Changing an antibody Fv against glycine cleavage system H protein

The target is glycine cleavage system H protein from Burkholderia cenocepacia: MSNVPADLKYTDEHEWIRTEADGTLTVGITDHAQSTLGDIVFLELPEVGKSVNAGDAVGVVESVKAASDIYSPVSGEVVAVNEAATDAPEEVNGDAYGVWLFKIKLAAGASTDKLIDADAYSKLID

The starting Fv, numbered sequentially along each chain: VH: QVQLVQSGAEVKKPGASVKVSCKASGYTYTYVAFHWVRQAPGQGLEWVGWIYFYNGETFYAQKFRGRVTMTRDTSISTAYMELSRLRSDDTAVYYCARNAAKQSPFVFHYWGRGTLVTVSS VL: QAVLTQPPSVSGAPGQRVTISCTGSSSLSGRSNLVHWYQQLPGTAPKLLIYGNDKRASGVPDRFSGSKSGTSASLAITGLQAEDEADYYCQSFDNSLGVLVFGGGTQLTVL

This is the structural model for those sequences.
């Protein structure tokens, strides 16, 4: 049974989202995603300063047996990436919700309609 | 710089087995995949399967399942491929290949020189 | 069934540009289906040339370049030289089947 924190938002592509106090969105992959992939050996993350649209494939996560795109949950600008995660990708397996991948500043007027709560996400991966 | 050193050429009869080794020199990083790729005379490259060096997990191309076994010995940085019930159309150069540390495991950054396996009656 | 299709041969004169195509509907359909290219000189092991669609491996001259669009990838070689005469293979990971796939190879002839 995958851990699904109640205080996060999610996508149907297995990203989690935390809204920070300054309104910045912190993004990672869920415990379900890391468990399904197996040992993560490679991450490719977006560049800081890139403008993205909701649903864009902005990165890649790989194990020896699987690859998955990482999608942007919202339209906005990438304002940070977690270089420590690319240097030690296996740490995502140990703490999917602590090892964030990138941060986005939400574009003015951008929709968050595709974000779902923990209950909806739990039903999706059931 | 990683070097992959493979065992020498083998001549086998149909029905026999062969075991090819691939030793990584200067190697300490284990979160990599060793791939085996073969090439019959005058033909293209054919992927056989991989072994994840860290835990020994394997995955084989469908064509080889039931006849191939991949193993590794982390203490000597060596991967092995054994192919059983050999047929004349298994005659090929067998390469080991590996990804670079912290790079995609689906990219073959390093290649051995190949091991010629000849199967003839 | 995972298939990557390459032309069996291409040719060009010294100094010219050639391209080698690599097409696969299932093997290249997703963004995570990255394409990699290998050069195999006669009698030698393959050598990584391009990875991740468009990134050159260490020591590869900038006259080699790669691209991918949709289900098709391309290797371009400009300023063609005699030592470029070799076989070239594309390769991808097919996420849907969980397998690694090589193209059939392209024999490049210079002259």
């Amino acid at each position: 049974m995958s851990n699904v924190p109640a205080d996060l938002k999610y996508t149907d592509e297995h990203e989690w989202i935390r809204t920070e106090a300054d309104g910045t969105l912190t993004v990672g992959i869920t415990d379900h995603a890391q468990s399904t992939l197996g040992d993560i050996v490679f991450l490719e993350l977006p560049e800081v300063g890139k403008s993205v649209n909701a649903g864009d494939a902005v990165g890649v996560v790989e194990s020896v047996k699987a690859a998955s795109d990482i999608y942007s949950p919202v339209s906005g600008e990438v304002v940070a990436v977690n270089e420590a995660a690319t240097d030690a990708p296996e740490e995502v397996n140990g703490d999917a919700y602590g090892v964030w991948l990138f941060k986005i500043k939400l574009a003015a007027g951008a929709s968050t309609d595709k974000l779902i709560d923990a209950d909806a996400y739990s039903k999706l991966i059931d | 710089q990683v070097q992959l050193v493979q065992s020498g050429a083998e001549v086998k009869k149909p029905g026999a087995s062969v075991k090819v080794s691939c030793k990584a020199s200067g190697y300490t990083y284990t979160y990599v995949a060793f791939h085996w790729v073969r090439q019959a005379p005058g033909q293209g490259l054919e992927w056989v399967g991989w072994i994840y060096f860290y835990n020994g997990e394997t995955f084989y191309a469908q064509k080889f399942r039931g006849r191939v076994t991949m193993t590794r010995d982390t203490s000597i940085s060596t991967a092995y491929m054994e192919l059983s019930r050999l047929r004349s159309d298994d005659t090929a150069v067998y390469y080991c290949a590996r990804n670079a540390a912290k790079q995609s495991p689906f990219v073959f950054h390093y290649w051995g020189r190949g091991t010629l396996v000849t199967v003839s009656s | 069934q995972a298939v990557l299709t390459q032309p069996p041969s291409v040719s060009g004169a010294p100094g010219q540009r050639v391209t080698i195509s690599c097409t696969g509907s299932s093997s290249l359909s997703g963004r995570s289906n990255l394409v990699h290219w290998y050069q195999q000189l006669p009698g030698t092991a393959p050598k990584l040339l391009i990875y991740g669609n468009d990134k050159r491996a260490s020591g590869v001259p900038d006259r080699f370049s790669g691209s991918k669009s949709g289900t098709s990838a391309s290797l371009a070689i400009t300023g063609l030289q005699a030592e470029d005469e070799a076989d070239y293979y594309c390769q991808s990971f097919d996420n849907s089947l969980g397998v690694l796939v090589f193209g059939g190879g392209t024999q490049l002839t210079v002259l």

All structures here are computed models, and the binding outcomes are predictions drawn from them, not measurements.

Q: If the binder carries heavy-chain Y29S, Y31R and Q103G with light-chain F93L, does binding get stronger?

A: Yes, it is predicted to get stronger. Heavy-chain Y31 only grazes target V41, whereas arginine forms salt bridges with target D39 and E90. Heavy-chain positions 29 and 103 make little or no contact either way, and light-chain L93 gives up most of the packing on target A66 and A67. The charge pairing is a plausible cause, though it is not tested alone. This variant becomes the parent sequence.

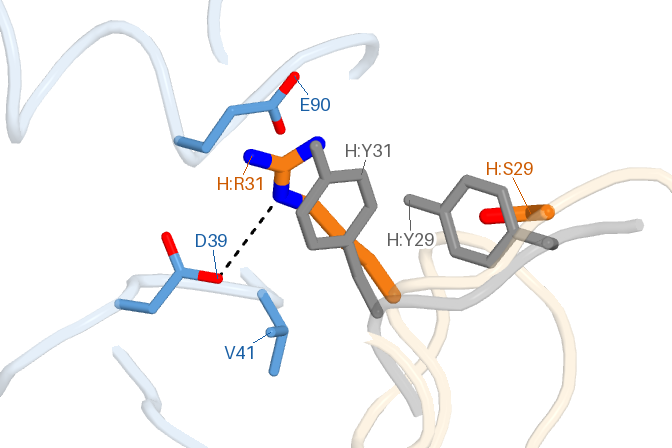
Heavy-chain Y31R and Y29S with target D39, V41 and E90, showing old side chains in gray, new ones in orange and target residues in blue. The close-ups each come from a single predicted structure, whose polar contacts are dashed; the text counts only contacts that most of the models share.

Q: Would ordering heavy-chain F106H give me a better binder?

A: Yes, a slightly better one, by prediction. Phenylalanine rests against target E62, V64 and A66. Histidine still packs against E62 and adds hydrogen bonds to it and to the backbone of target S63 and V64, so a polar ring seems to suit this spot. The change joins the parent sequence.

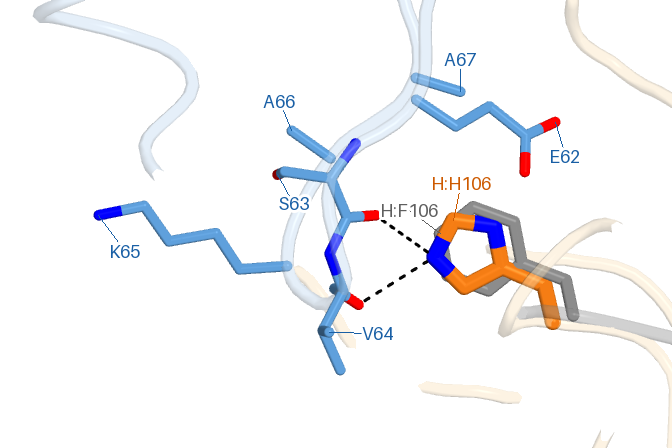
Heavy-chain F106H with target E62 through A67.

Q: What effect does heavy-chain A33V have on affinity?

A: Predicted affinity decreases. Alanine hardly reaches target V64, and valine packs against it, but light-chain S32 and N95 lose their packing on target D69 and A67, respectively. The extra bulk may nudge the Fv out of place. The parent sequence keeps alanine.

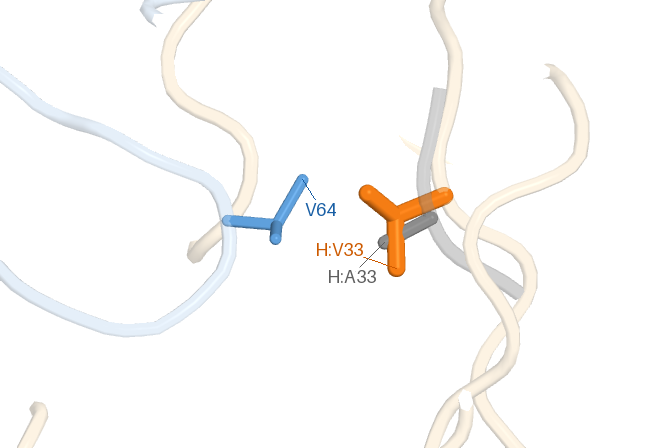
Heavy-chain A33V with target V64.

Q: Does the heavy-chain A101P variant bind better or worse than the parent sequence?

A: Neither, modelled binding is about the same. Alanine and proline both lack a stable target contact here. Elsewhere, light-chain R31 rearranges its contacts and heavy-chain R31 loses its salt bridge to target E90, with no evident net effect. The change is not kept.

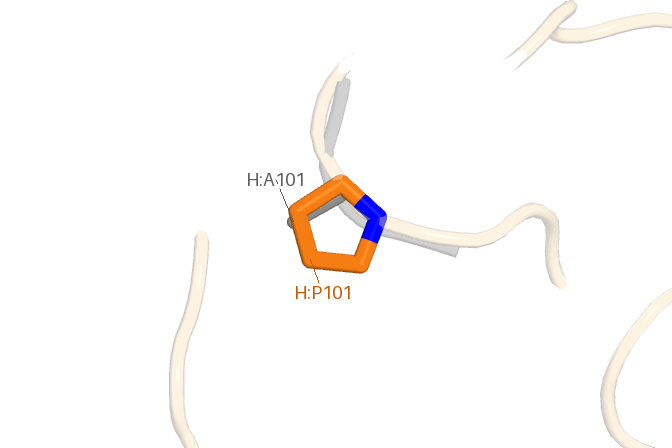
Heavy-chain A101P, with no target residue near enough to show.

Q: What is the binding consequence of heavy-chain W50D, Y52K and S104M with light-chain N95V?

A: Greatly reduced binding is predicted. In the parent sequence, heavy-chain W50 and Y52 cover target V64, while hydrogen bonds join heavy-chain Y52 to target D39, heavy-chain S104 to target E62 and light-chain N95 to the target A67 backbone. The variant cannot be placed reliably, so its contacts are unknown, but removing two rings and these hydrogen-bonding groups probably costs too much. The parent sequence stands.

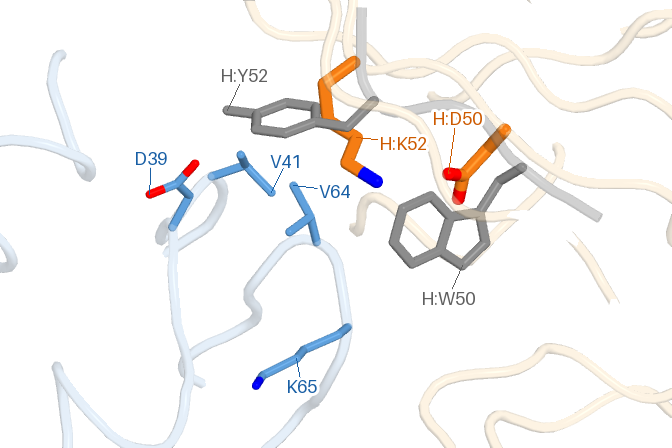
Heavy-chain Y52K and W50D with target D39, V41, V64 and K65.

Q: After light-chain R31H and S32M, does binding go down?

A: No, it is expected to stay level. Histidine gives up arginine's salt bridge with target E44, but avoids the like charge of target K50 and hydrogen-bonds to target D69. Methionine keeps serine's backbone bond to D69 and loses the side-chain one. These trades may cancel, and neither change is kept.

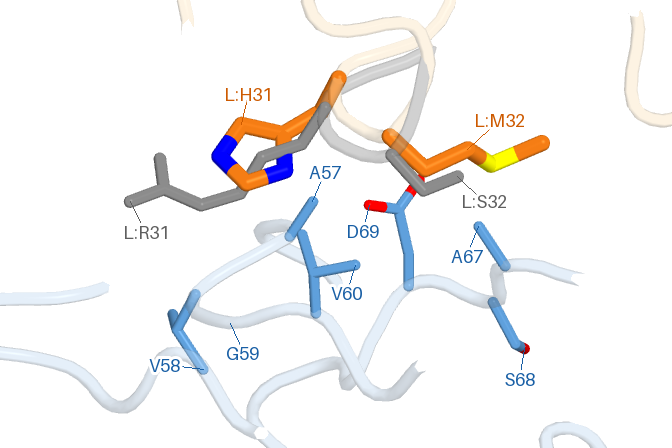
Light-chain R31H and S32M with target A57 through V60 and A67 through D69.

Q: If the binder carries heavy-chain R31K and H106Y, does binding get stronger?

A: No, it is predicted to weaken instead. Lysine retains the positive charge but not the salt bridges to target D39 and E90, although heavy-chain K102 picks up E90. Tyrosine still bonds to the target backbone but lacks histidine's hydrogen bond to target E62. Either loss could matter, and the parent sequence stays.

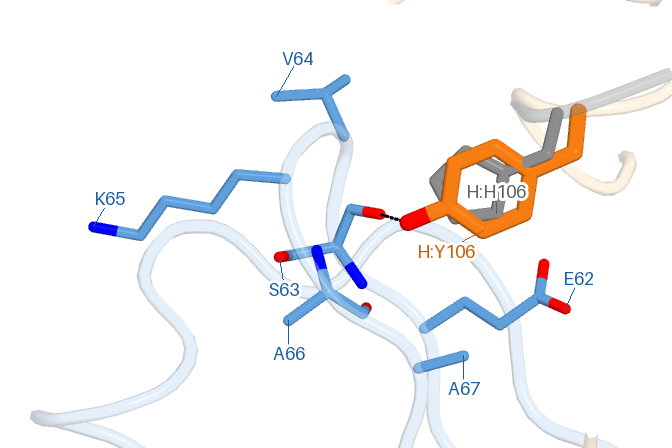
Heavy-chain H106Y with target E62 through A67.

Q: Would ordering heavy-chain H106F with light-chain L93F give me a better binder?

A: No, an equivalent one, by prediction. Both changes restore starting residues. Histidine's hydrogen bonds give way to packing, and light-chain F93 reaches target K65 as well as A66 and A67. The added packing may offset histidine's small advantage. Neither change is kept.

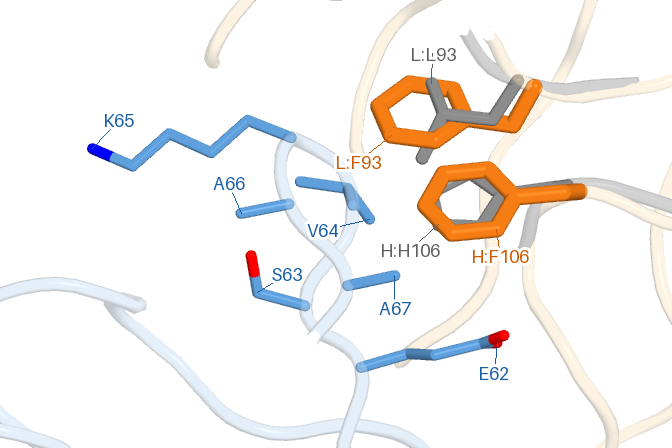
Heavy-chain H106F and light-chain L93F with target E62 through A67.

Q: How do heavy-chain Y52F, G103K and H106F with light-chain L93F affect affinity?

A: Computed affinity decreases. The last two changes are neutral as a pair, which points to the first two. Heavy-chain F52 keeps tyrosine's packing but has no hydroxyl to bond with target D39, and heavy-chain K103, like glycine, only skims target V41 and F42. Heavy-chain R31 also loses both salt bridges, so disturbed bonding around target D39 may be responsible. The parent sequence is unchanged.

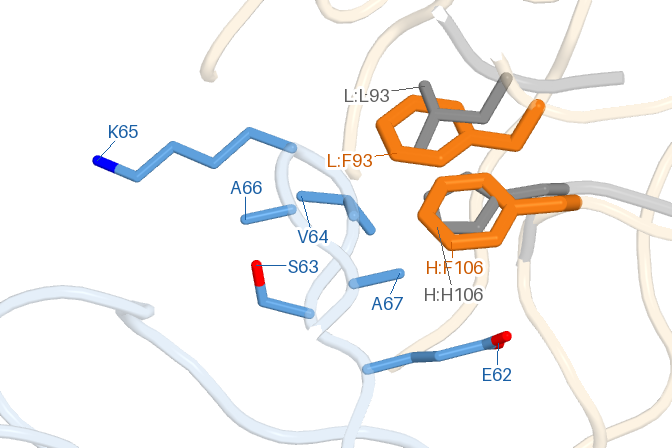
Heavy-chain H106F and light-chain L93F beside target E62 through A67.

Q: Does the heavy-chain H106Q variant bind better or worse than the parent sequence?

A: Worse; predicted binding drops. Of histidine's contacts with target E62, S63 and V64, glutamine keeps only the bond to the S63 backbone. Since phenylalanine does nearly as well as histidine, the packing of a ring seems to matter more than polarity alone. Histidine stays.

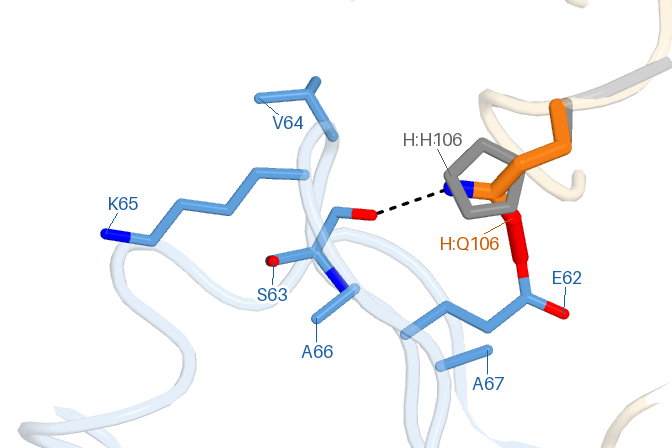
Heavy-chain H106Q with target E62 through A67.

Q: What is the binding consequence of heavy-chain A101P with light-chain L34K?

A: Enhanced binding is predicted. Leucine only brushes target E62, whereas lysine forms a salt bridge with target E44, taking over from light-chain K55. The proline still has no stable contact and is neutral alone, so the lysine likely supplies the gain, perhaps as a better-placed partner for E44. Both changes enter the parent sequence.

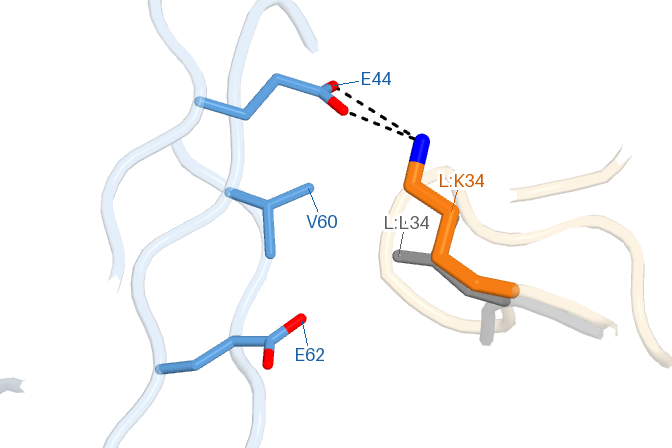
Light-chain L34K with target E44, V60 and E62.

Q: After heavy-chain W50H and S104K, does binding go down?

A: Yes, modelled binding goes down sharply. Histidine keeps contact with target V64 but loses tryptophan's packing on target K65. Lysine replaces serine's hydrogen bond with salt bridges to target E44 and E62, yet heavy-chain H106 stops packing on E62. The smaller ring, the longer side chain or both may spoil the fit more than the charge pairs can repay. The parent sequence stands.

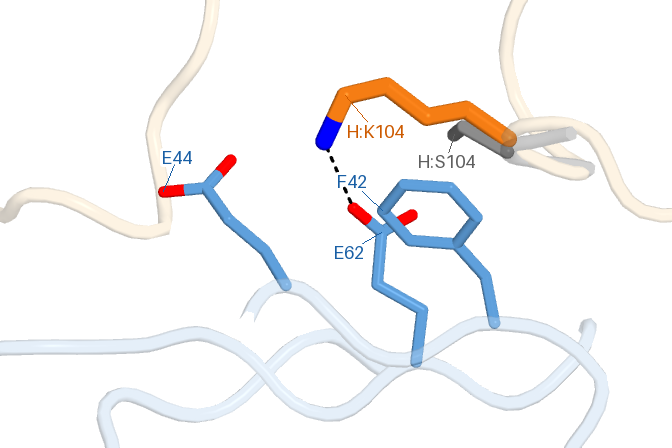
Heavy-chain S104K with target F42, E44 and E62.

Q: If the binder carries heavy-chain K102I, P105Y and H106S with light-chain S32T, does binding get stronger?

A: No, it is predicted to weaken greatly. In the parent sequence, heavy-chain P105 and H106 fit against target E62 and V64, heavy-chain K102 touches target D87, and light-chain S32 bonds to target D69. No dependable arrangement emerges for the variant, so damage to the fit of this heavy-chain loop is only a guess. None of the changes is kept.

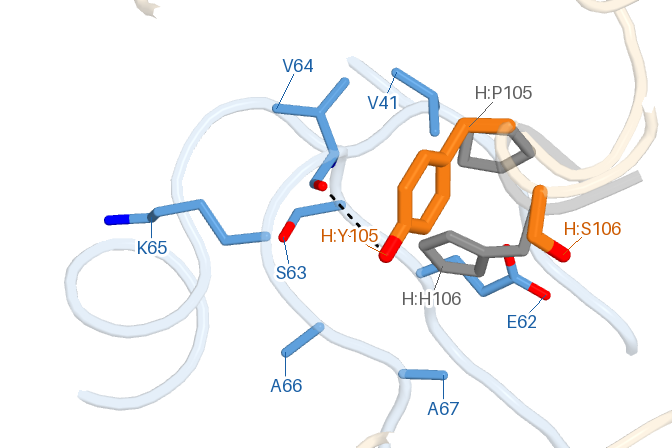
Heavy-chain P105Y and H106S with target V41 and E62 through A67.

Q: Would ordering heavy-chain E57T and K102I with light-chain R31D and G98W give me a better binder?

A: No, a far worse one, by prediction. Aspartate loses arginine's salt bridge to target E44 and its packing along A57 to V60, and isoleucine leaves target D87. Threonine gains a bond to target D39 and tryptophan packs against target K65 and A66, but the Fv shifts and heavy-chain R31 loses its bridge to D39. Added bulk or a negative charge near target acids could be to blame. The parent sequence stays.

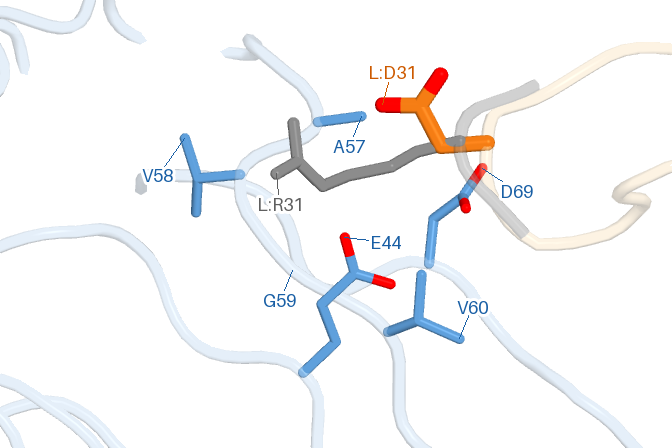
Light-chain R31D with target E44, A57 through V60 and D69.

Q: What effect does heavy-chain S104N have on affinity?

A: Predicted affinity decreases. Like serine, asparagine lies against target F42 and bonds to target E62, so its own contacts do not explain the drop. Heavy-chain A33 and H106 and light-chain L93 all lose packing, which suggests that the larger side chain displaces other parts of the interface. Serine stays.

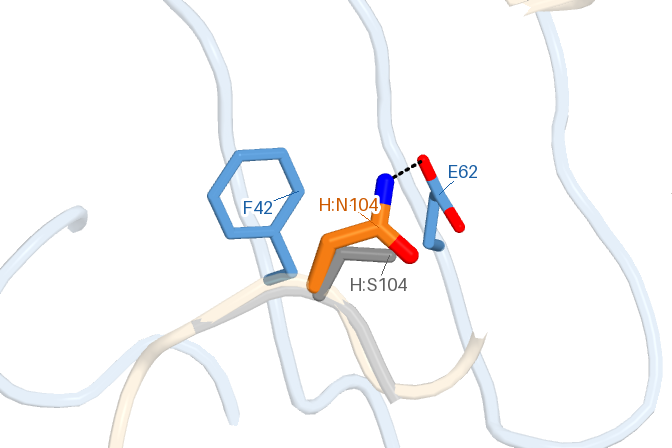
Heavy-chain S104N with target F42 and E62.

Q: Does the variant with light-chain R31A and L93F bind better or worse than the parent sequence?

A: Neither, computed binding is about the same. Alanine loses arginine's packing and its bridge to target E44, but also its closeness to the positive target K50. Light-chain K55 pairs with E44 again, and the phenylalanine adds contact with target K65. The arginine appears dispensable in this setting despite its broad contact. Neither change is kept.

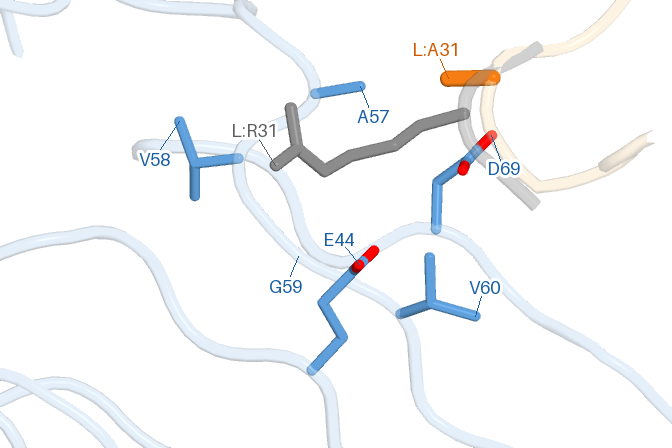
Light-chain R31A with target E44, A57 through V60 and D69.

The best design carries heavy-chain Y29S, Y31R, A101P, Q103G and F106H with light-chain L34K and F93L. Its interface is modelled with confidence, and it is predicted to bind far better than the starting Fv.

Its sequence is: VH: QVQLVQSGAEVKKPGASVKVSCKASGYTSTRVAFHWVRQAPGQGLEWVGWIYFYNGETFYAQKFRGRVTMTRDTSISTAYMELSRLRSDDTAVYYCARNAPKGSPHVFHYWGRGTLVTVSS VL: QAVLTQPPSVSGAPGQRVTISCTGSSSLSGRSNKVHWYQQLPGTAPKLLIYGNDKRASGVPDRFSGSKSGTSASLAITGLQAEDEADYYCQSLDNSLGVLVFGGGTQLTVL

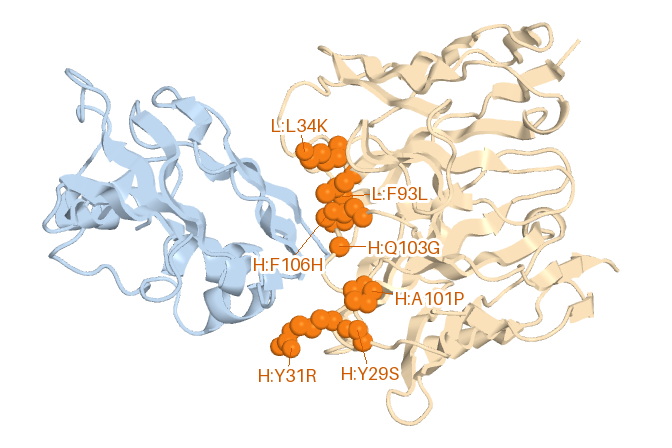
The whole final complex, with the target pale blue, the binder pale orange and side chains that differ from the start as orange spheres.

Against this target, the predictions favor a close fit around target V41, F42, E62 and V64. That means aromatic heavy-chain W50 and Y52, the latter bonding to target D39, and compact heavy-chain A33, S104 and P105, although W50, Y52 and P105 are only ever changed in combinations. Heavy-chain position 106 suits a ring, with histidine slightly ahead of phenylalanine. Around this center, they favor positive side chains that reach target acids: arginine at heavy-chain 31 for D39 and lysine at light-chain 34 for E44. Light-chain S32 and N95 add hydrogen bonds to target D69 and A67, while light-chain positions 31 and 93 appear more tolerant.

The predictions argue against extra bulk at heavy-chain 33 or 104, glutamine at heavy-chain 106, and replacing several central residues at once, even when the replacement adds salt bridges.